# Shaping a nanobody against the methyltransferase RsmD

Let us begin with the surface the binder covered. It lay on RsmD, the 16S rRNA (guanine(966)-N(2))-methyltransferase from Eubacteriales, where a piece of helix met strands, loops and the end of the chain. Nonpolar side chains sat there among charged ones and accessible backbone.

Here is the target sequence: MLRVIGGTARGVPLKSPDPKNTRPTMDRTKESLFNILMPYISDARVLDLFSGSGSLGIESLSRGAKEAVFVDNSKHCRNIIIENLKKTKLEDHSTVIVLDVFKAIKLLSKRNAKFDIIFMDPPYNMNFVAKTIQNIVEFDIIAEEGIIACEHHVNEQPPDSVGCLRKVRTKDYGETIYSFYVRQS

And here is the starting nanobody: EVQLQASGGGFVQPGGSLRLSCAASGYTISSYPMGWFRQAPGKEREFVSAISSGDGRRTYYADSVKGRFTISRDNSKNTVYLQMNSLRAEDTATYYCAPSKYAFPFPEEESYAYWGQGTQVTVSS

Structure prediction before any mutation:
């Protein structure tokens, strides 16, 4: 069952898209991910790409993020994200964009948006991980000390680097892996 | 060639305050996030606090010290500070400072380099 684990909306259940069409983050995985991120969430600007249910962006808002932008190309997912934002009373700090992720990145760049934490869970078709990170770098929407948390299948092998970003951590949850990309100091 | 000097430790009673300093030589710290870690005897080195590069606009704290400790930096003196207030016996440890290898200051010691000498903080009645 998908729910908010911590923060002001702790315990609120979240609606998820059809599991066959989307891989929602498991509670165990989300708890472990946010143990890594917890010191950095307060006042952070969060981007939730390929958002699905909005689980990660909503968790960030519940734990004190300044704002979160949710991107998914599915109107079905958008409706779910909006419903979840209302249930958690976090809609005032959120923006939901129904758009192809690559177009959304360009739009956000045009608005001079910078994000401290970027989540991405691209579809399991192998071409999107590197391409999405490349677009984030090219259009300069990651903050100087920002981090990308990329969820991918164990059978995927994301690149060791993309532009100025390097994969510096992985967390293995079985069939799901999180890879973390940051700038070198 | 690169040296970090942590100082300002000492003996203090519970509820007291200390200010630690971390001065760097052979290394300009302004371009790097900086972190404070501590190690009690028989324990692993644990994250205390970090500050972003440049003017230090973002600061990060372990839950155990949030609200009591304040990290800051003075790049003109090539120095990072840790103001420790409301000290408790469990804050007793050797305190270390180090620059982050990455622009994101992970709370894990493997992400930091050039560990210098620590400074001892002892909180006791």
């Amino acid at each position: 069952m998908l729910r908010v684990i911590g923060g002001t909306a702790r315990g609120v259940p979240l609606k998820s898209p059809d599991p066959k069409n989307t891989r929602p983050t498991m509670d165990r995985t989300k708890e472990s991910l946010f143990n890594i991120l917890m010191p950095y969430i307060s006042d952070a600007r969060v981007l939730d790409l390929f958002s699905g249910s909005g689980s990660l962006g909503i968790e960030s808002l519940s734990r004190g993020a300044k704002e979160a932008v949710f991107v998914d190309n599915s109107k079905h997912c958008r409706n779910i994200i909006i419903e979840n934002l209302k249930k958690t009373k976090l809609e005032d700090h959120s923006t939901v964009i129904v758009l192809d992720v690559f177009k959304a990145i360009k739009l956000l760049s045009k608005r001079n948006a910078k994000f401290d934490i970027i989540f991405m869970d691209p579809p399991y078709n192998m071409n999107f991980v590197a391409k999405t990170i490349q677009n984030i770098v090219e259009f300069d929407i990651i903050a100087e000390e920002g981090i990308i948390a990329c969820e991918h299948h164990v059978n995927e092998q994301p690149p060791d680097s993309v532009g100025c970003l390097r994969k510096v951590r992985t967390k293995d949850y079985g069939e799901t892996i999180y890879s973390f990309y940051v700038r070198q100091s | 060639e690169v040296q970090l000097q942590a100082s300002g430790g000492g003996f203090v009673q519970p509820g007291g305050s200390l200010r630690l300093s971390c001065a760097a030589s052979g290394y300009t710290i302004s371009s790097y996030p900086m972190g404070w870690f501590r190690q009690a005897p028989g324990k692993e080195r644990e994250f205390v606090s970090a500050i972003s590069s440049g003017d230090g606009r973002r600061t990060y704290y372990a839950d155990s010290v949030k609200g009591r400790f304040t990290i800051s930096r003075d790049n003109s003196k090539n120095t990072v500070y840790l103001q420790m207030n409301s000290l408790r016996a469990e804050d007793t440890a050797t305190y270390y400072c180090a620059p982050s290898k990455y622009a994101f200051p992970f709370p894990e010691e493997e992400s930091y380099a050039y560990w210098g000498q620590g400074t001892q903080v002892t909180v006791s009645s």

Numbering runs sequentially along each chain, without an antibody scheme. Every structure and binding effect described here was predicted, and none should be taken as an experimental finding.

The binder's CDR3 loop made most of the starting contacts. Its Y102, F104 and F106 covered a patch that included target Y40, I147, V168 and V182, while its backbone paired with target R183 and S185. Each round made substitutions in the binder and was compared with the parent, the best design up to that point.

## Round 1: S53T and S100V

Binding was assessed for the S53T, S100V variant and was predicted to be weaker than the parent's. Binder S53, in CDR2, had hydrogen-bonded to target E145, and binder S100 had made a backbone hydrogen bond to target S185. Branched replacements may have crowded these links, but the variant had no reliable pose to check.

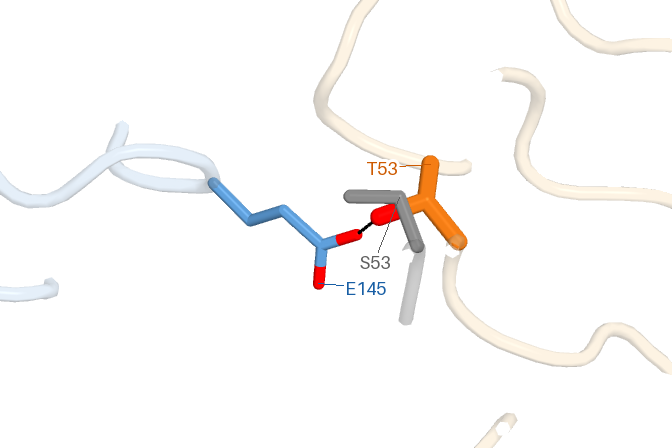
S53T is shown beside target E145, with the old side chain gray, the new one orange and the target blue. Only one of the repeated predictions is pictured each time, with dashes for its possible hydrogen bonds; the text follows the consensus of the predictions, so the two can differ.

## Round 2: P33G, F106L and E109A

The sequence containing P33G, F106L and E109A was modelled as binding more loosely. Binder F106 had rested on target I147, V168, R169 and V182, whereas binder P33, in CDR1, only grazed the target and E109 made no lasting contact. Glycine may have loosened CDR1, but the new arrangement was uncertain and no substitution could be singled out.

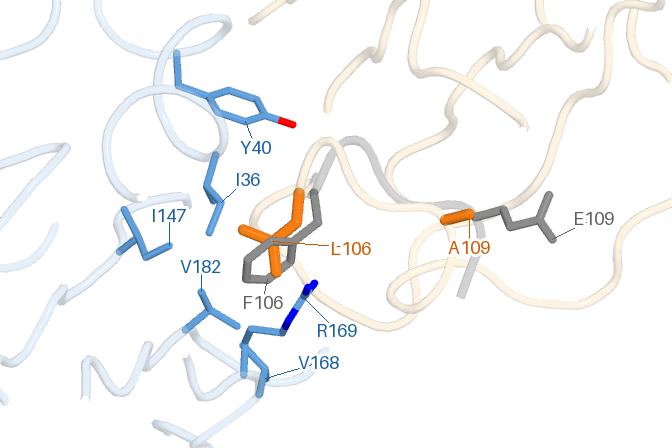
F106L and E109A appear with target residues including I147, V168, R169 and V182.

## Round 3: P33R and Y102W

Consider P33R with Y102W, which worsened predicted binding. Binder Y102 had lain against target V168, V182 and Q184. Both replacements added bulk, one where proline had scarcely reached target E145 and S185. Without a dependable pose, their effects could not be separated.

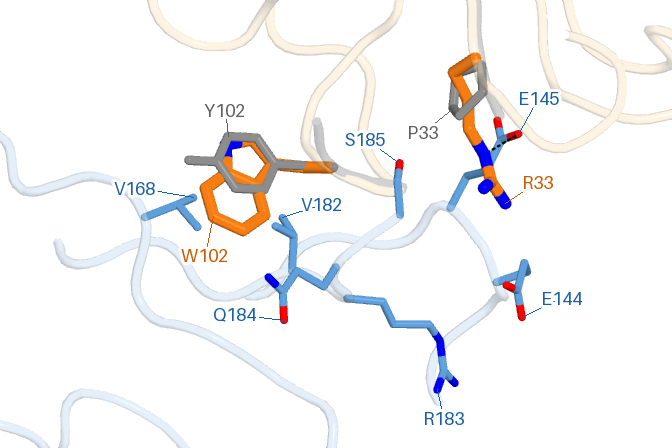
Y102W and P33R are drawn with target E145, V168, V182, Q184 and their neighbours.

## Round 4: S52Q, A103D and P107I

For S52Q, A103D and P107I, the predicted outcome was a large loss of affinity. Binder S52 and P107 had touched target E145 and Y40 respectively, the serine only faintly. Binder A103 had paired with the backbone of target R183 and sat against target E145, so aspartate plausibly brought like charges together. The new contacts remained unresolved.

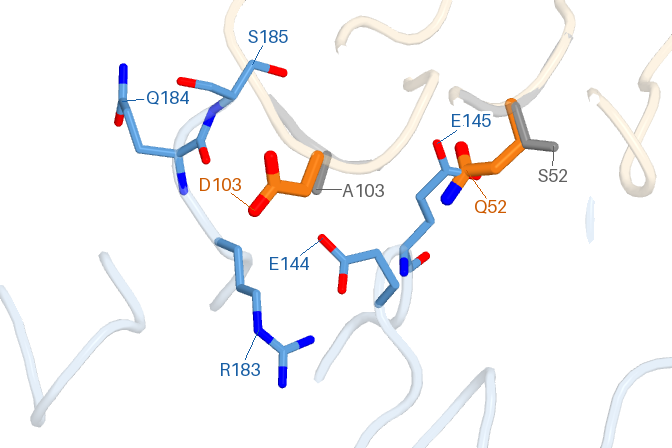
A103D and S52Q are laid onto the parent's pose, with target E144, E145 and R183 in view.

## Round 5: Y102N

The Y102N variant was expected to bind less tightly than the parent, still the starting design. It could not be placed with confidence, but this time the substitution stood alone. A small, neutral amide probably could not replace the ring that had covered target V168 and V182.

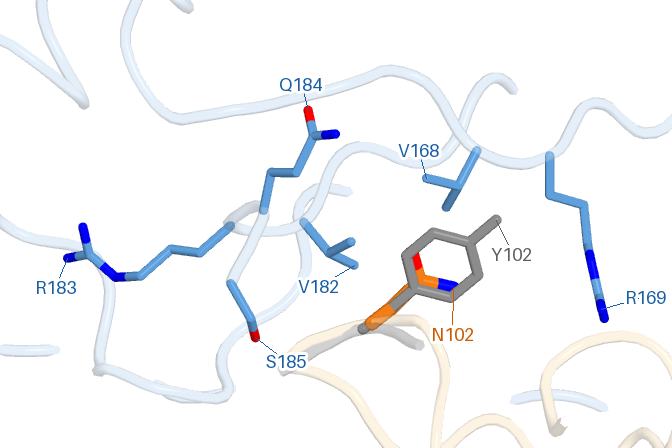
Y102N is seen with target residues including V168, V182 and Q184.

## Round 6: Y32L, Y102E and E108D

When binding was computed for Y32L, Y102E and E108D, it was about as strong as before, and the parent stayed. Binder E102 still touched target V168 and formed a salt bridge with target R166, while binder D108 preserved the bridge to target R169. Binder L32 lost the tyrosine's contact with target S185, and backbone bonds to target R183 and S185 disappeared. The new charge pair may have offset these losses.

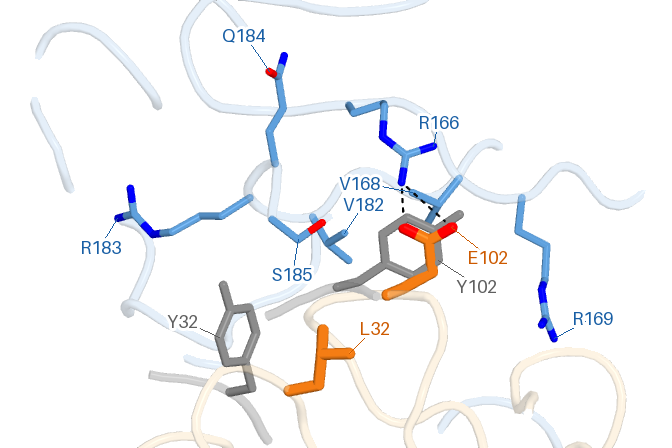
Y102E and Y32L appear with target R166, V168, S185 and nearby residues.

## Round 7: P105R and S111W

The sequence containing P105R and S111W was predicted to bind far more loosely. Binder P105 had met target Y40 through its ring and a backbone hydrogen bond, and binder S111 had hydrogen-bonded to target R169. No trustworthy pose emerged, though losing proline's rigidity while adding bulk could have distorted CDR3.

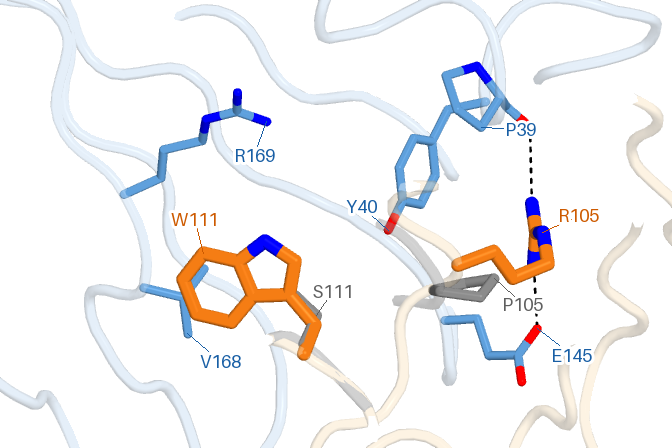
P105R and S111W are shown with target residues including P39, Y40 and R169.

## Round 8: S53G, Y102W and F104Y

Now consider S53G, Y102W and F104Y, which together improved predicted binding and became the new parent. Binder W102 kept the tyrosine's contacts and also reached target R166. Binder Y104 added contact with target P39 and hydrogen bonds to the backbone of target I36 and L37. Binder G53 retained only the backbone bond to target E145. The broader ring and added hydroxyl both looked useful, but neither was isolated here.

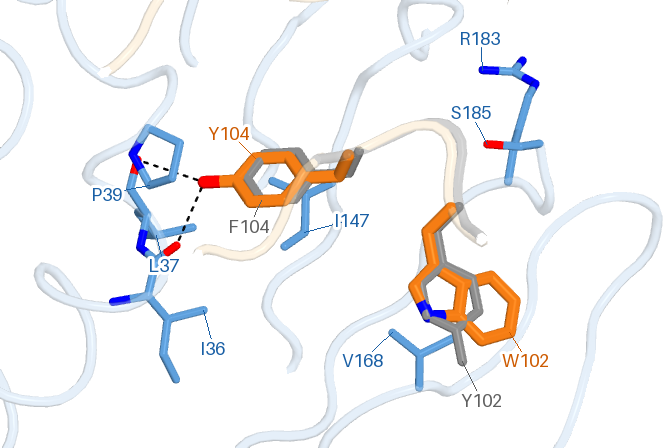
F104Y and Y102W are drawn with target residues including I36, L37, P39 and V168.

## Round 9: W102Y, A103G and Y104F

Next came W102Y, A103G and Y104F, and the prediction was a large drop in affinity. Both aromatics reverted to their starting forms, presumably surrendering their added contacts, although the pose was unclear. Glycine also removed the methyl beside target E145 and R183, and may have made the paired backbone too flexible.

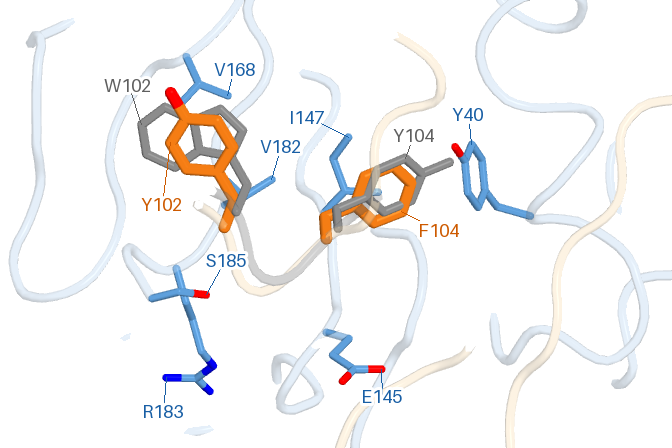
Y104F and W102Y appear with target residues including Y40, I147, V168 and V182.

## Round 10: Y104V

The Y104V variant was expected to bind more tightly than the parent, and it was carried forward. Valine gave up the hydrogen bonds to target I36 and L37 and nestled against target Y40, E145, I147 and V182. So those bonds were dispensable. A compact nonpolar side chain perhaps fitted this spot more comfortably than a ring.

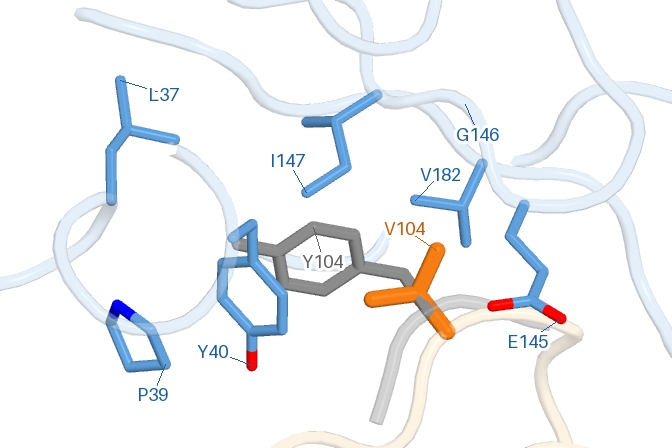
Y104V is shown among target Y40, E145, I147, V182 and their neighbours.

## Round 11: F106Y

Binding was evaluated for F106Y, and the variant was predicted to bind far less strongly than the parent. Binder F106 had leaned on target Y40, V168 and V182. The added hydroxyl may have lacked room or a polar partner there, though the variant's placement was too uncertain to tell.

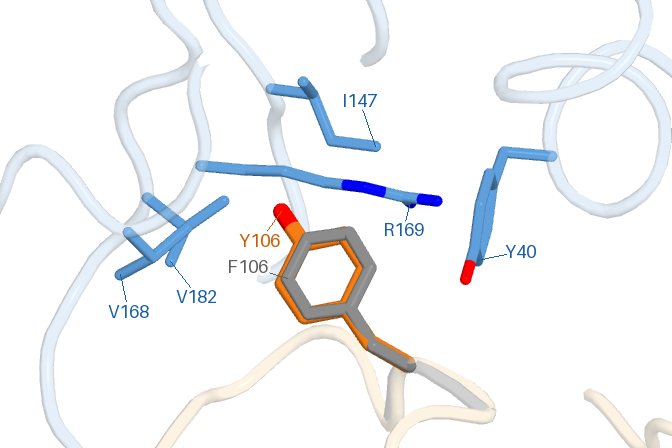
F106Y is laid onto the parent's pose with target Y40, I147, V168, R169 and V182.

## Round 12: W102L

The sequence containing W102L bound more loosely in the prediction. Leucine still covered target V168 and V182 and kept the backbone bond to target S185, but it no longer reached target R166 or Q184. Binder F106 also slipped off target Y40. Tryptophan's breadth seemed to offer something beyond nonpolar character.

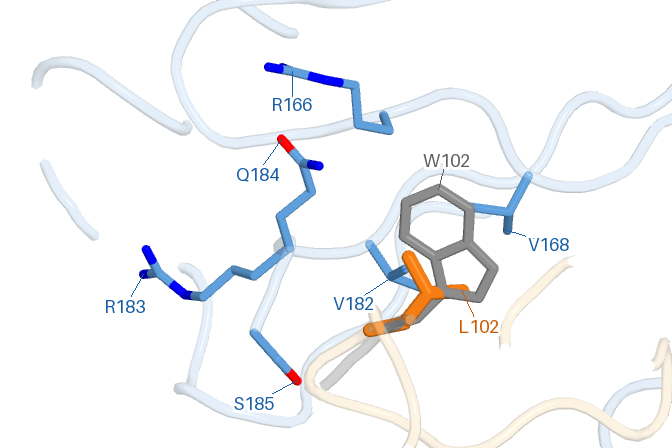
W102L appears with target residues including R166, V168, V182 and Q184.

## Round 13: S100L

Take S100L, which greatly worsened predicted binding. Binder S100 had made a backbone hydrogen bond to target S185, which leucine could in principle also make, so that contact did not explain the result. With no settled pose, crowding within the loop was only a guess.

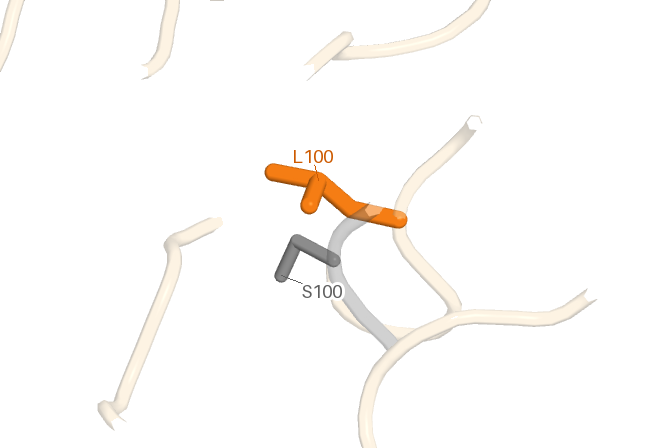
S100L is shown with no target residue close enough to be drawn.

## Round 14: R58I and W102S

For R58I with W102S, the computed outcome was a large loss of affinity. Binder R58, in CDR2, had hydrogen-bonded to the backbone of target S42, something an isoleucine side chain cannot do. Serine was probably too small to span target R166, V168, V182 and Q184. Either could have mattered, and the new contacts were undetermined.

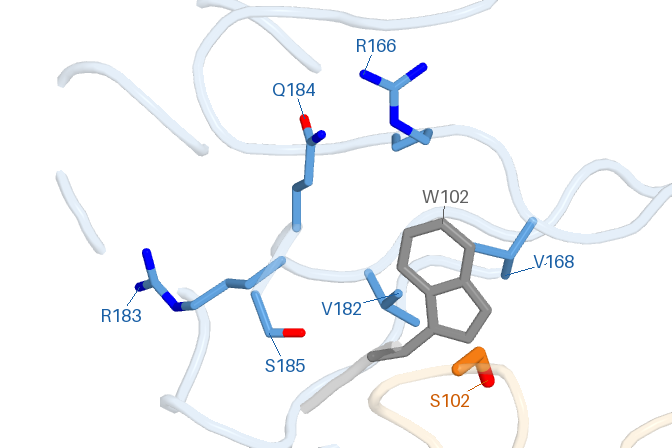
W102S is drawn with target R166, V168, V182, Q184 and adjoining residues.

## Round 15: W102N

The W102N variant was expected to bind much less tightly than the parent. No convincing pose was found, but asparagine had now fared poorly in place of both tyrosine and tryptophan. It seemingly offered neither broad cover for target V168 and V182 nor a charge for target R166.

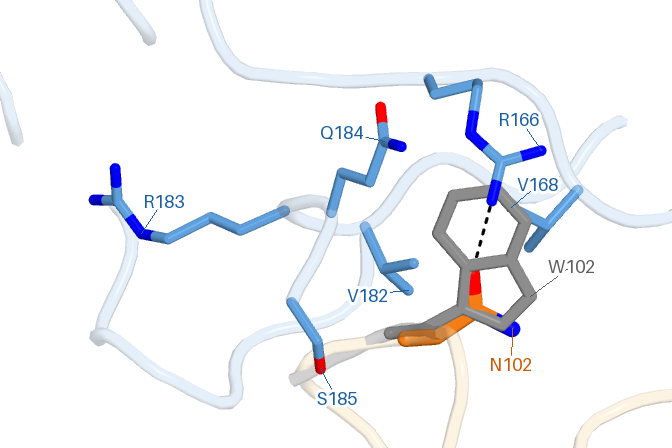
W102N is seen with target residues including R166, V168 and V182.

## Round 16: F106L and E110S

Binding was assessed for F106L with E110S; the variant was predicted to bind more strongly and became the parent. Binder L106 kept target V168 but let go of target Y40 and V182, while binder A103 gained target E144. Binder position 110 had no steady contact before or after. These contacts did not readily explain the gain. F106L had also been in round 2's weaker variant, so its companions or its parent may have mattered.

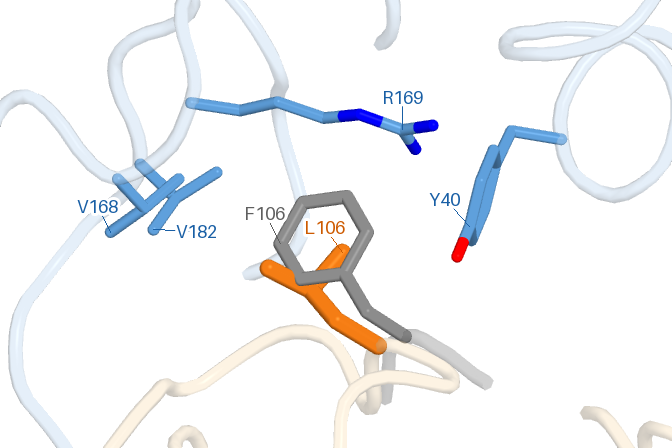
F106L appears with target Y40, V168, R169 and V182.

## Round 17: S100T, A103V and P107N

The sequence containing S100T, A103V and P107N was modelled as binding far more loosely. Binder S100 and P107 had only brushed the target, whereas binder A103 had fitted against target E144 and R183. Valine may have pried apart the backbone pairing there, although the variant could not be positioned reliably.

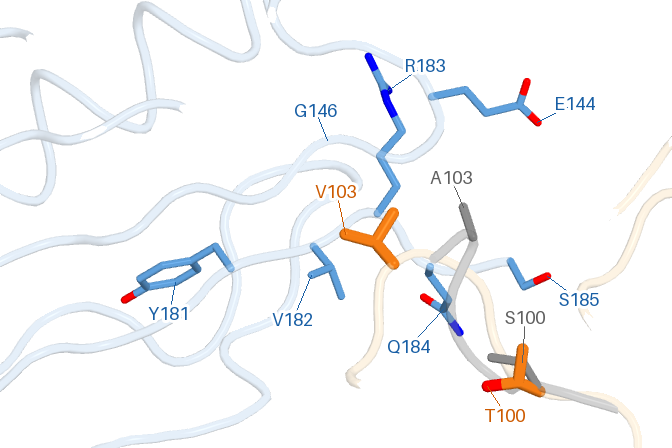
A103V and S100T are laid onto the parent's pose, with target E144, R183 and S185 among the residues drawn.

## Round 18: S100D and A103I

Consider S100D with A103I, which sharply worsened predicted binding. Isoleucine may have been too bulky beside target E144 and R183, and aspartate introduced charge where serine had lightly touched target S185. The pose was doubtful, and the blame could not be divided.

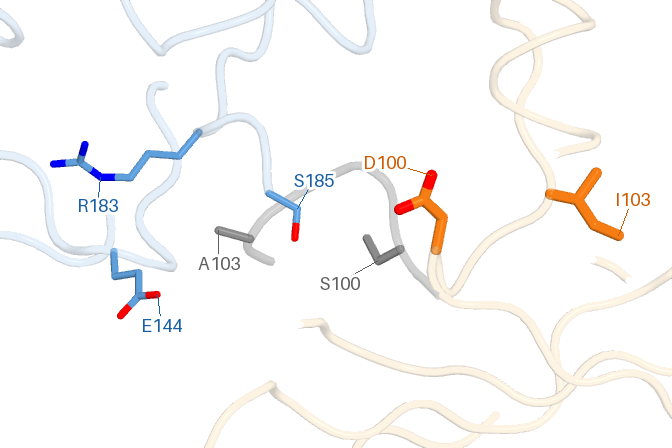
A103I and S100D are overlaid on the parent's pose with target E144, R183 and S185.

## What this target wants from a binder

The best design came from round 16 and carried S53G, Y102W, F104V, F106L and E110S. It was predicted to bind far better than the start, with a confidently modelled interface.

Here is its sequence: EVQLQASGGGFVQPGGSLRLSCAASGYTISSYPMGWFRQAPGKEREFVSAISGGDGRRTYYADSVKGRFTISRDNSKNTVYLQMNSLRAEDTATYYCAPSKWAVPLPEESSYAYWGQGTQVTVSS

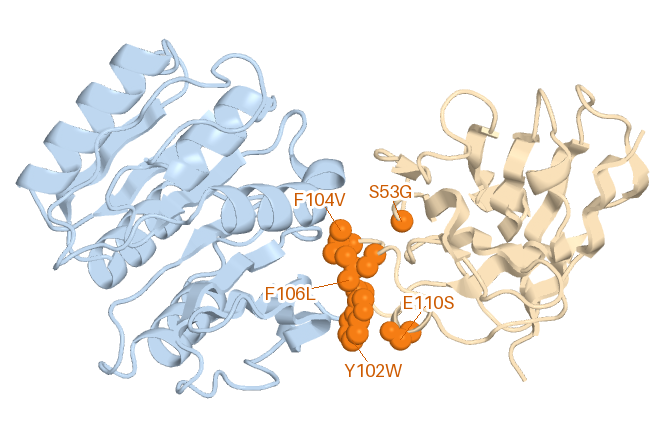
The whole final complex shows the target in pale blue, the binder in pale orange and side chains changed from the start as orange spheres.

The predictions favored an interface carried by CDR3, with binder K101 and A103 pairing backbone to backbone with target S185 and R183. At binder position 102, they favored a broad tryptophan across target R166, V168, V182 and Q184, although glutamate was tolerated in one combination. They preferred compact valine at binder 104, against target Y40, I147 and V182, and accepted leucine at binder 106 alongside E110S. The best design also kept binder P105 at target Y40 and an acid at binder 108 facing target R169.

As for what to avoid in the binder, the predictions argued against small, neutral polar residues at 102, tyrosine at 106 and leucine at 100. Every variant that replaced A103 fared far worse, though always with other substitutions present. On balance, the predictions favored keeping serine at 100 and alanine at 103, and saving the bulk for 102.